Designing a nanobody against an anti-sigma factor

The target was an anti-sigma factor from Pseudomonadota, or possibly one domain of it. The site was a mostly helical surface where acidic side chains lay among aromatic and aliphatic ones. All structures and binding effects here were computed, and none was measured.

Target sequence: MSKNAIALEVSQDEALVLFEWLAELDSNNSGPADGSAEQKVLWKLEGQLERLLVEPLESDYQQLVEEARRNVLATS

Starting nanobody: QVQLQESGGGLVQPGGSLRLSCAASGSTSGIRIMGWYRQAPGKQREQVATITRSGEEDYADSVKGRFTISRDNAKNTVYLQMNSLKPEDTAVYYCNAVTYIPGGGGTGSWGQGTQVTVSS

The two are predicted to dock like this:
């Protein structure tokens, strides 16, 4: 593995909000251009979230996202 | 709405190799994670390897260093190269694809499975 990797830290709630937003960008074709460096980077982040998060596979996913959004907004 | 077709299974001697393929068809634009799972008789289905569309790989400890997953996004096909096969690798291998929909989360699709038998 590359020694140049940078680790970023977000809360569980922040990760869930980000994951849902990335799914919306993909669904709406609002993300970076096909083949762009930005798309490649976003797909890498998306993939990491897909491996780390269990909520997207749960039946109450929509409620969990809504709760996560509220929690993120409540942080001072 | 995603259909998965596995191929490449068979009978092989210990120490041998097999390459599995799984082609996806249907509504493939939403596929994010593809992977391989296996189930031996009387056991629970277990993850073998998964790969994201960016190429990030994950492996079960029992297969690390011996199996390699790869993916061709243009063909919507995932591959599993299995080297140094052992009798304990004997199982039905299933292809899996997970599609994510905004607000709806992830939905998995499964293939019919392909038998891999490793016997001396």
């Amino acid at each position: 593995m590359s020694k140049n990797a940078i680790a970023l830290e977000v809360s569980q709630d922040e990760a869930l909000v980000l994951f849902e937003w990335l799914a919306e960008l993909d669904s709406n074709n609002s993300g970076p251009a096909d083949g762009s460096a930005e798309q490649k980077v976003l797909w890498k982040l998306e993939g990491q979230l897909e491996r780390l998060l269990v909520e997207p596979l749960e039946s109450d996913y929509q409620q969990l996202v809504e709760e996560a959004r509220r929690n993120v907004l409540a942080t001072s | 709405q995603v259909q998965l077709q596995e191929s490449g299974g068979g009978l092989v001697q210990p120490g041998g190799s097999l390459r599995l393929s799984c082609a996806a068809s249907g509504s493939t634009s939403g596929i994010r994670i593809m992977g391989w799972y296996r189930q031996a008789p009387g056991k629970q289905r277990e993850q073998v390897a998964t790969i994201t569309r960016s190429g990030e790989e994950d492996y079960a400890d029992s297969v690390k260093g011996r199996f390699t997953i790869s993916r061709d996004n243009a063909k919507n096909t995932v591959y599993l190269q299995m080297n140094s096969l052992k009798p304990e690798d004997t199982a039905v291998y299933y292809c899996n694809a997970v599609t994510y929909i905004p607000g709806g989360g992830g939905t998995g699709s499964w293939g019919q499975g392909t038998q891999v038998t490793v016997s001396s």

All three binding loops met the target. The binder's R32 in CDR1 and R53 in CDR2 paired with acidic residues, while Y100 and P102 in CDR3 rested against helices. Each variant was built on the running best, initially this design, and compared with it.

The first variant, D58A with G106N, was predicted to bind worse and was discarded. Binder D58 had no steady contact, whereas G106 had shared a backbone hydrogen bond with target P56. The variant could not be placed reliably, leaving the cause unclear.

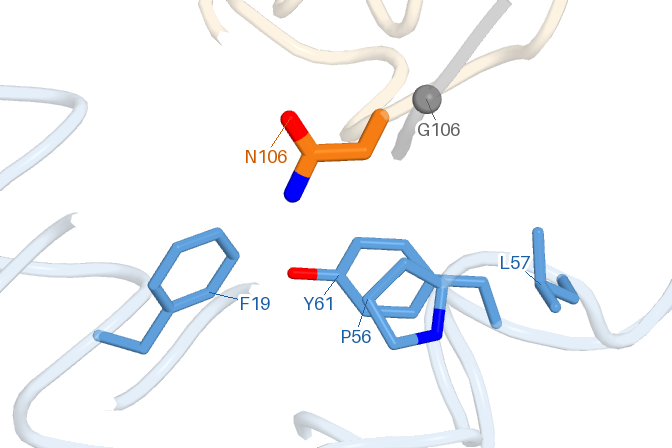
G106N near target F19, P56, L57 and Y61, with the old side chain gray, the new one orange and target residues blue. Only one of the repeated predictions is pictured each time, with dashes for its possible hydrogen bonds; some don't hold up in repeat predictions, and the text doesn't count them.

E56K with G105R was predicted to weaken binding, so the starting design stayed. Binder E56 had formed a salt bridge with target R51 and a hydrogen bond to the target Q48 backbone; G105 had grazed target P56 and Y61. No dependable pose emerged, though repulsion between the new lysine and target R51 may have contributed.

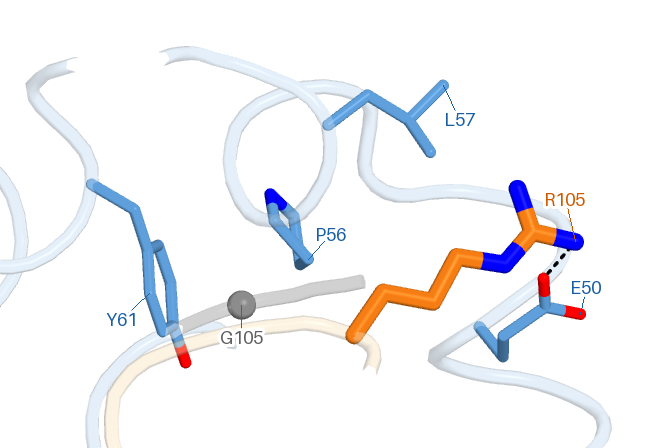
G105R with target E50, P56, L57 and Y61.

E56I with G104I was predicted to bind far better and became the running best. In CDR2, I56 traded the glutamate's polar bonds for packing against target G47 and R51, while I104 in CDR3 only brushed target Y61, as glycine had. An exposed glycine and an arginine's aliphatic stem could suit a nonpolar neighbor, but neither mutation was tested alone.

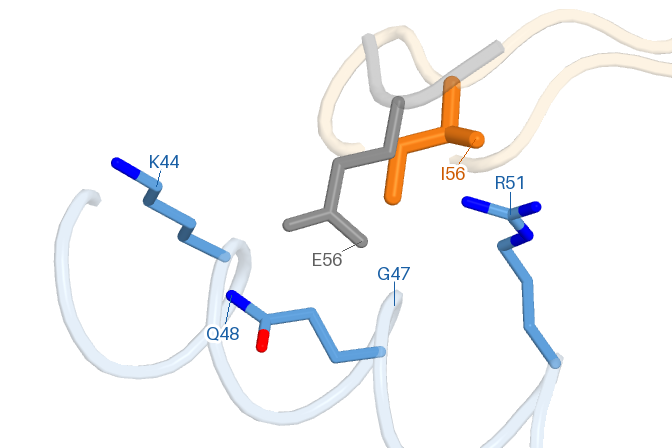
E56I with target K44, G47, Q48 and R51.

The CDR3 pair G106A and T107V was predicted to strengthen binding and was kept. A106 preserved the backbone hydrogen bond with target P56, and binder position 107 still had no steady partner. These unchanged contacts did not explain the gain.

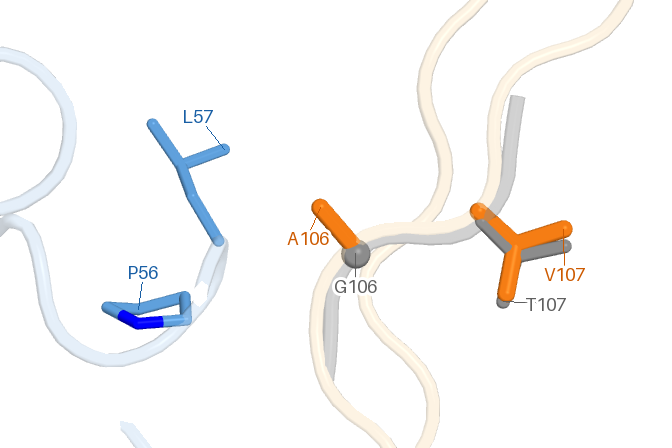
G106A and T107V with target P56 and L57.

Together, R32S, Y100V, I101S and G103L were predicted to weaken binding greatly and were dropped. R32 had formed salt bridges with target D26, E46 and E50, and Y100 had lain against target F19, E50 and P56. I101 had skimmed target Y61, and the G103 backbone had bonded to target E20. Losing the charge and the aromatic ring plausibly mattered, but the new pose was too uncertain to tell.

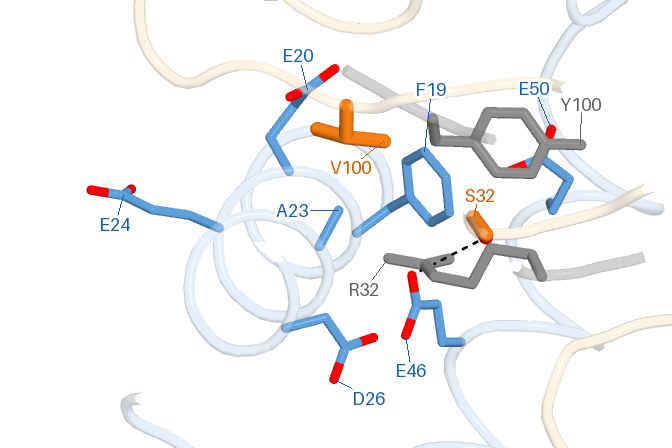
R32S and Y100V with target residues including F19, D26, E46 and E50.

A variant carrying R53L and S54V in CDR2 was predicted to bind far worse and was set aside. R53 had paired with target D26 and E46, both binder residues had touched target W43, and S54 had hydrogen-bonded to its backbone. No trustworthy pose resulted, perhaps because nonpolar side chains could not replace those polar bonds.

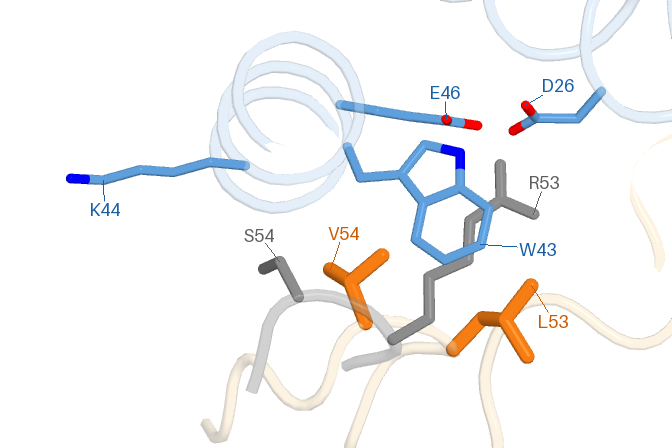
R53L and S54V with target D26, W43, K44 and E46.

I33A with R53H was predicted to bind much worse, leaving the running best unchanged. Alanine probably reduced the packing of binder I33 against target E50, and histidine, shorter than arginine and mostly neutral, would pair poorly with target D26 and E46. Without a reliable pose, both ideas remained inferences.

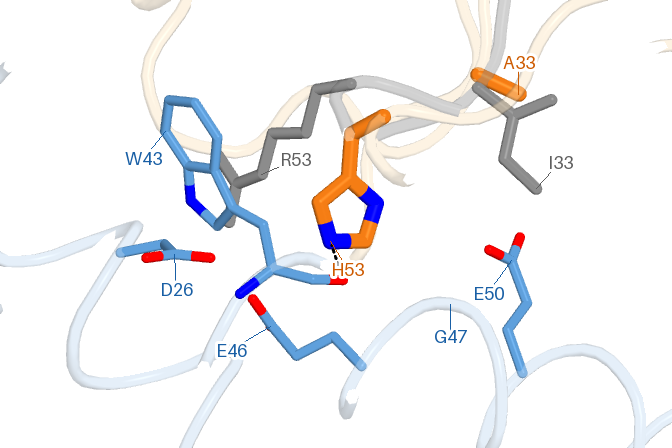
I33A and R53H with target D26, W43, E46, G47 and E50.

Combining I33V and G105F was predicted to weaken binding sharply, and neither was retained. Valine trimmed the side chain beside target E50, while phenylalanine replaced a glycine lightly touching target P56 and Y61. The complex could not be modelled with confidence; lost packing or a crowded CDR3 might have been responsible.

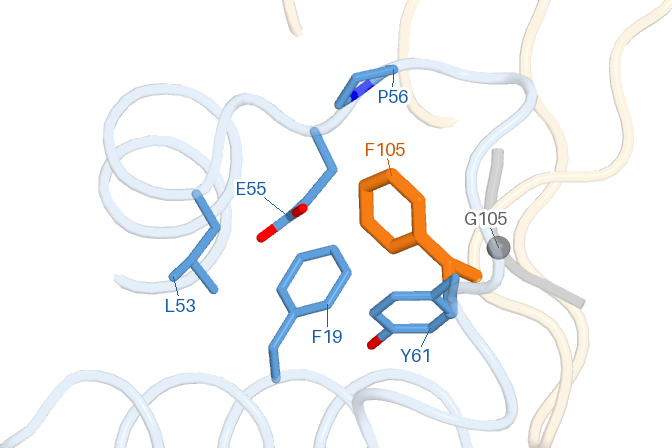
G105F with target F19, L53, E55, P56 and Y61.

With I101L and G103R, the nanobody was predicted to bind better, giving a new running best. L101 lightly touched target A23 as well as Y61. R103 kept the backbone hydrogen bond to target E20 and added packing against target Q62. This broader CDR3 contact may have outweighed the loss of the hydrogen bond from binder S54 to target W43.

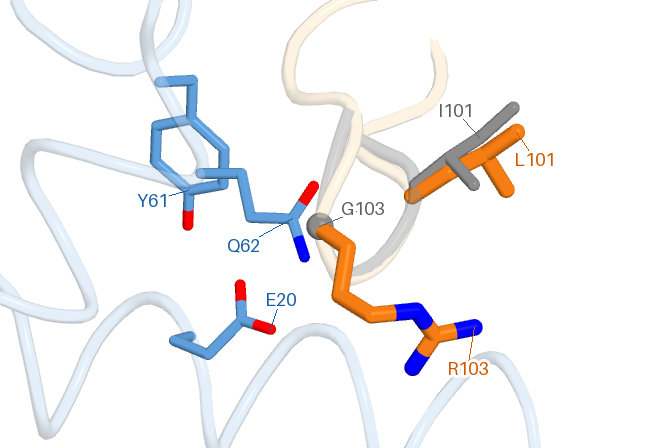
G103R and I101L with target E20, Y61 and Q62.

R103S with G105Y was predicted to bind far worse and was rejected. S103 kept the arginine's contacts and added a hydrogen bond to target E20, and Y105 settled against target P56 and L57. However, target P56 lost its packing with binder Y100 and its backbone bond with binder A106. The new contacts apparently came at the expense of more useful ones.

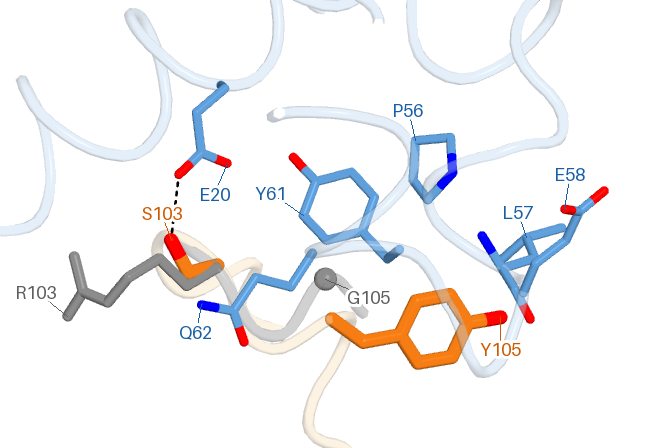
G105Y and R103S with target E20, P56, L57, E58, Y61 and Q62.

Introducing P102L and I104L was predicted to weaken binding greatly, so both were discarded. P102 had sat against target A23, E24 and S27, whereas I104 had only grazed target Y61. Proline's compact, rigid ring may have fitted CDR3 to that helix, although the variant gave no credible pose to check this against.

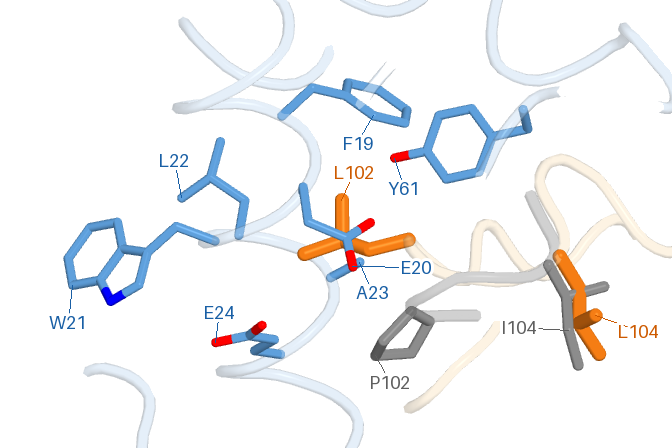
P102L and I104L laid onto the earlier design's pose, with target F19 through E24 and Y61.

The variant with I33T and R103P was predicted to bind worse and was not kept. T33 added hydrogen bonds to target E50, and the backbone bond at binder position 103 moved from target E20 to Q62. The pose shifted, bringing binder Y37, R45 and Q47 against target V54, E58 and R51, respectively. Meanwhile, binder R32 lost packing with target E46, and binder Y100 with target E50 and P56, which may have cost more than was gained.

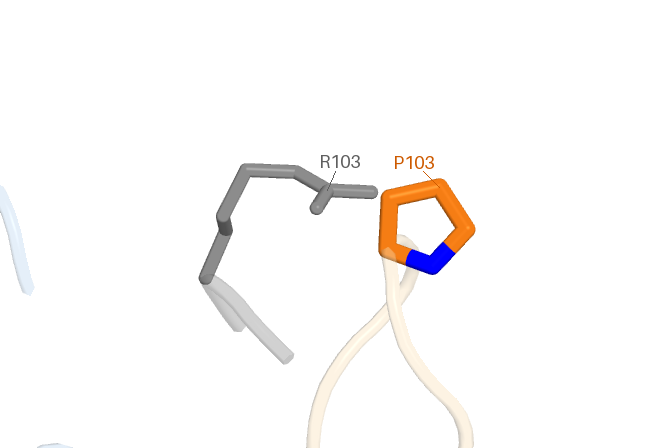
R103P with the old binder laid onto the new pose and no target residue close enough to draw.

G30S, T52D, T99S and G108P were jointly predicted to strengthen binding and were carried forward. In CDR1, S30 brushed target S27 as well as D26, and binder S29 gained a hydrogen bond to the target D26 backbone. Binder positions 99 and 108 still made no steady contact. D52 put a negative charge near target E50, which threonine had scarcely touched, so the gain may have come despite that mutation.

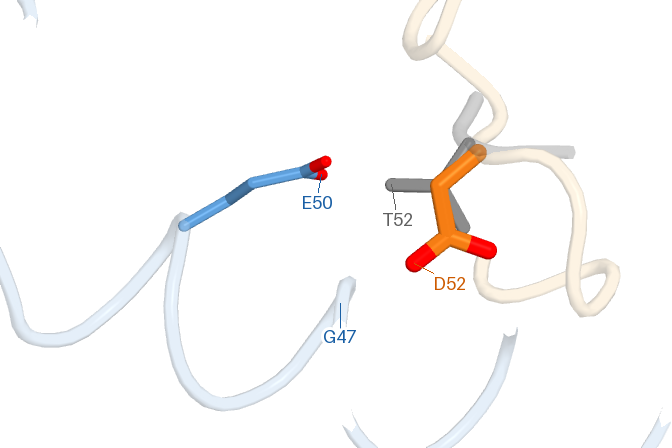
T52D with target G47 and E50.

S30P with G105E was predicted to bind much worse and was dropped. S30 had been in light contact with target D26 and S27, and G105 with target P56 and Y61. Proline might have distorted CDR1, or glutamate might have disturbed CDR3, but the binder's placement was too doubtful to decide.

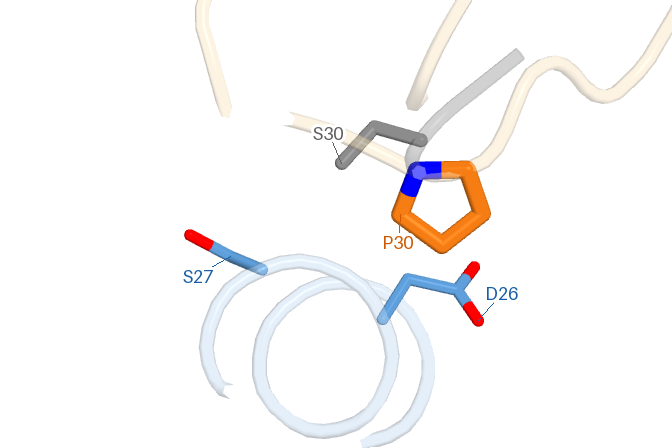
S30P laid onto the earlier design's pose, with target D26 and S27.

R32I with S54D was predicted to weaken binding severely, and the running best stood. Isoleucine removed the charge that had paired with target D26, E46 and E50, while aspartate replaced a serine resting on target W43. No reliable pose was found; a more negative binder probably suited this acidic patch poorly.

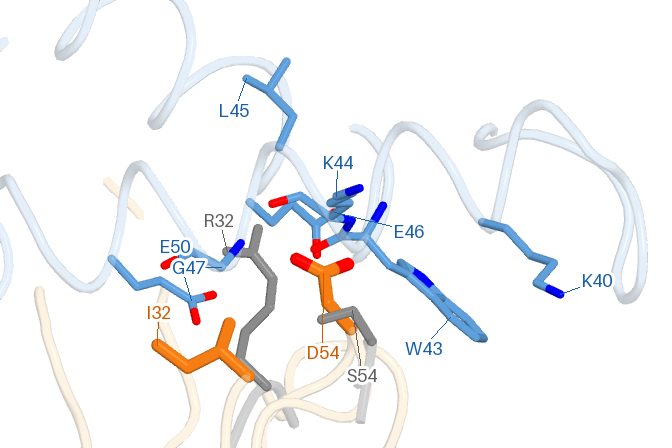
R32I and S54D laid onto the earlier design's pose, with target residues including W43, K44, E46 and E50.

A variant combining S29E, Y100S, L101F and A106S was predicted to bind far worse and was discarded. S29 and A106 had bonded to the backbones of target D26 and P56, respectively, and L101 had skimmed target A23 and Y61. Removing the Y100 ring from target F19, E50 and P56 was a likely cost, but the pose was unresolved and no mutation was isolated.

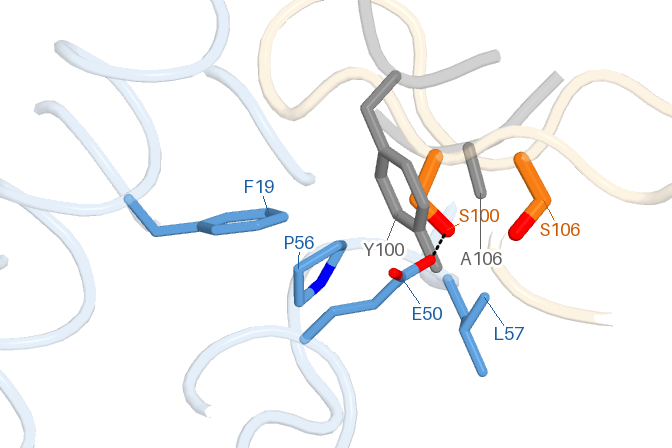
Y100S and A106S with target F19, E50, P56 and L57.

The overall best design carried G30S, T52D, E56I, T99S, I101L, G103R, G104I, G106A, T107V and G108P, and was predicted to bind far better than the start.

Final sequence: QVQLQESGGGLVQPGGSLRLSCAASGSTSSIRIMGWYRQAPGKQREQVATIDRSGIEDYADSVKGRFTISRDNAKNTVYLQMNSLKPEDTAVYYCNAVSYLPRIGAVPSWGQGTQVTVSS

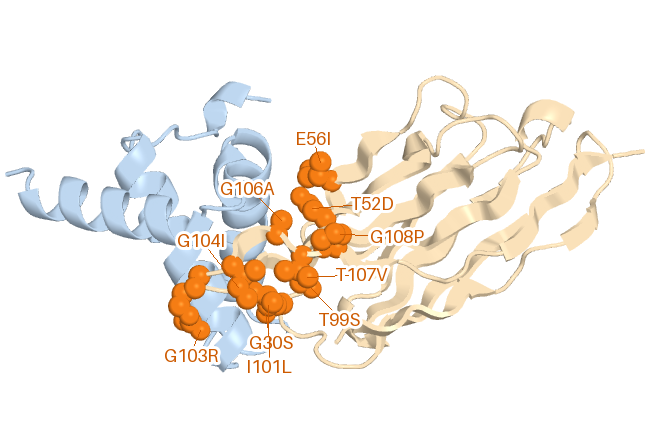
The whole final complex, with the target pale blue, the binder pale orange and side chains that differ from the start as orange spheres.

The predictions favored arginines at binder positions 32 and 53, facing the acidic patch of target D26, E46 and E50, with a small serine at binder position 54 against target W43. In CDR3 they favored an aromatic Y100 against target F19, E50 and P56, a compact P102 against target A23, E24 and S27, and a long R103 reaching target Q62. Hydrogen bonds involving the backbone tied binder S29, R103 and A106 to target D26, E20 and P56, respectively. Isoleucines at binder positions 56 and 104 accompanied the largest gain, although neither was a main contact in the final model.

Because mutations always came in groups, advice on single positions remained tentative. Predicted binding fell whenever a variant replaced the binder's R32, R53, Y100 or P102, shortened its I33, or put a large side chain on its G105. The predictions also disfavored new contacts gained at the cost of the existing ones around target P56.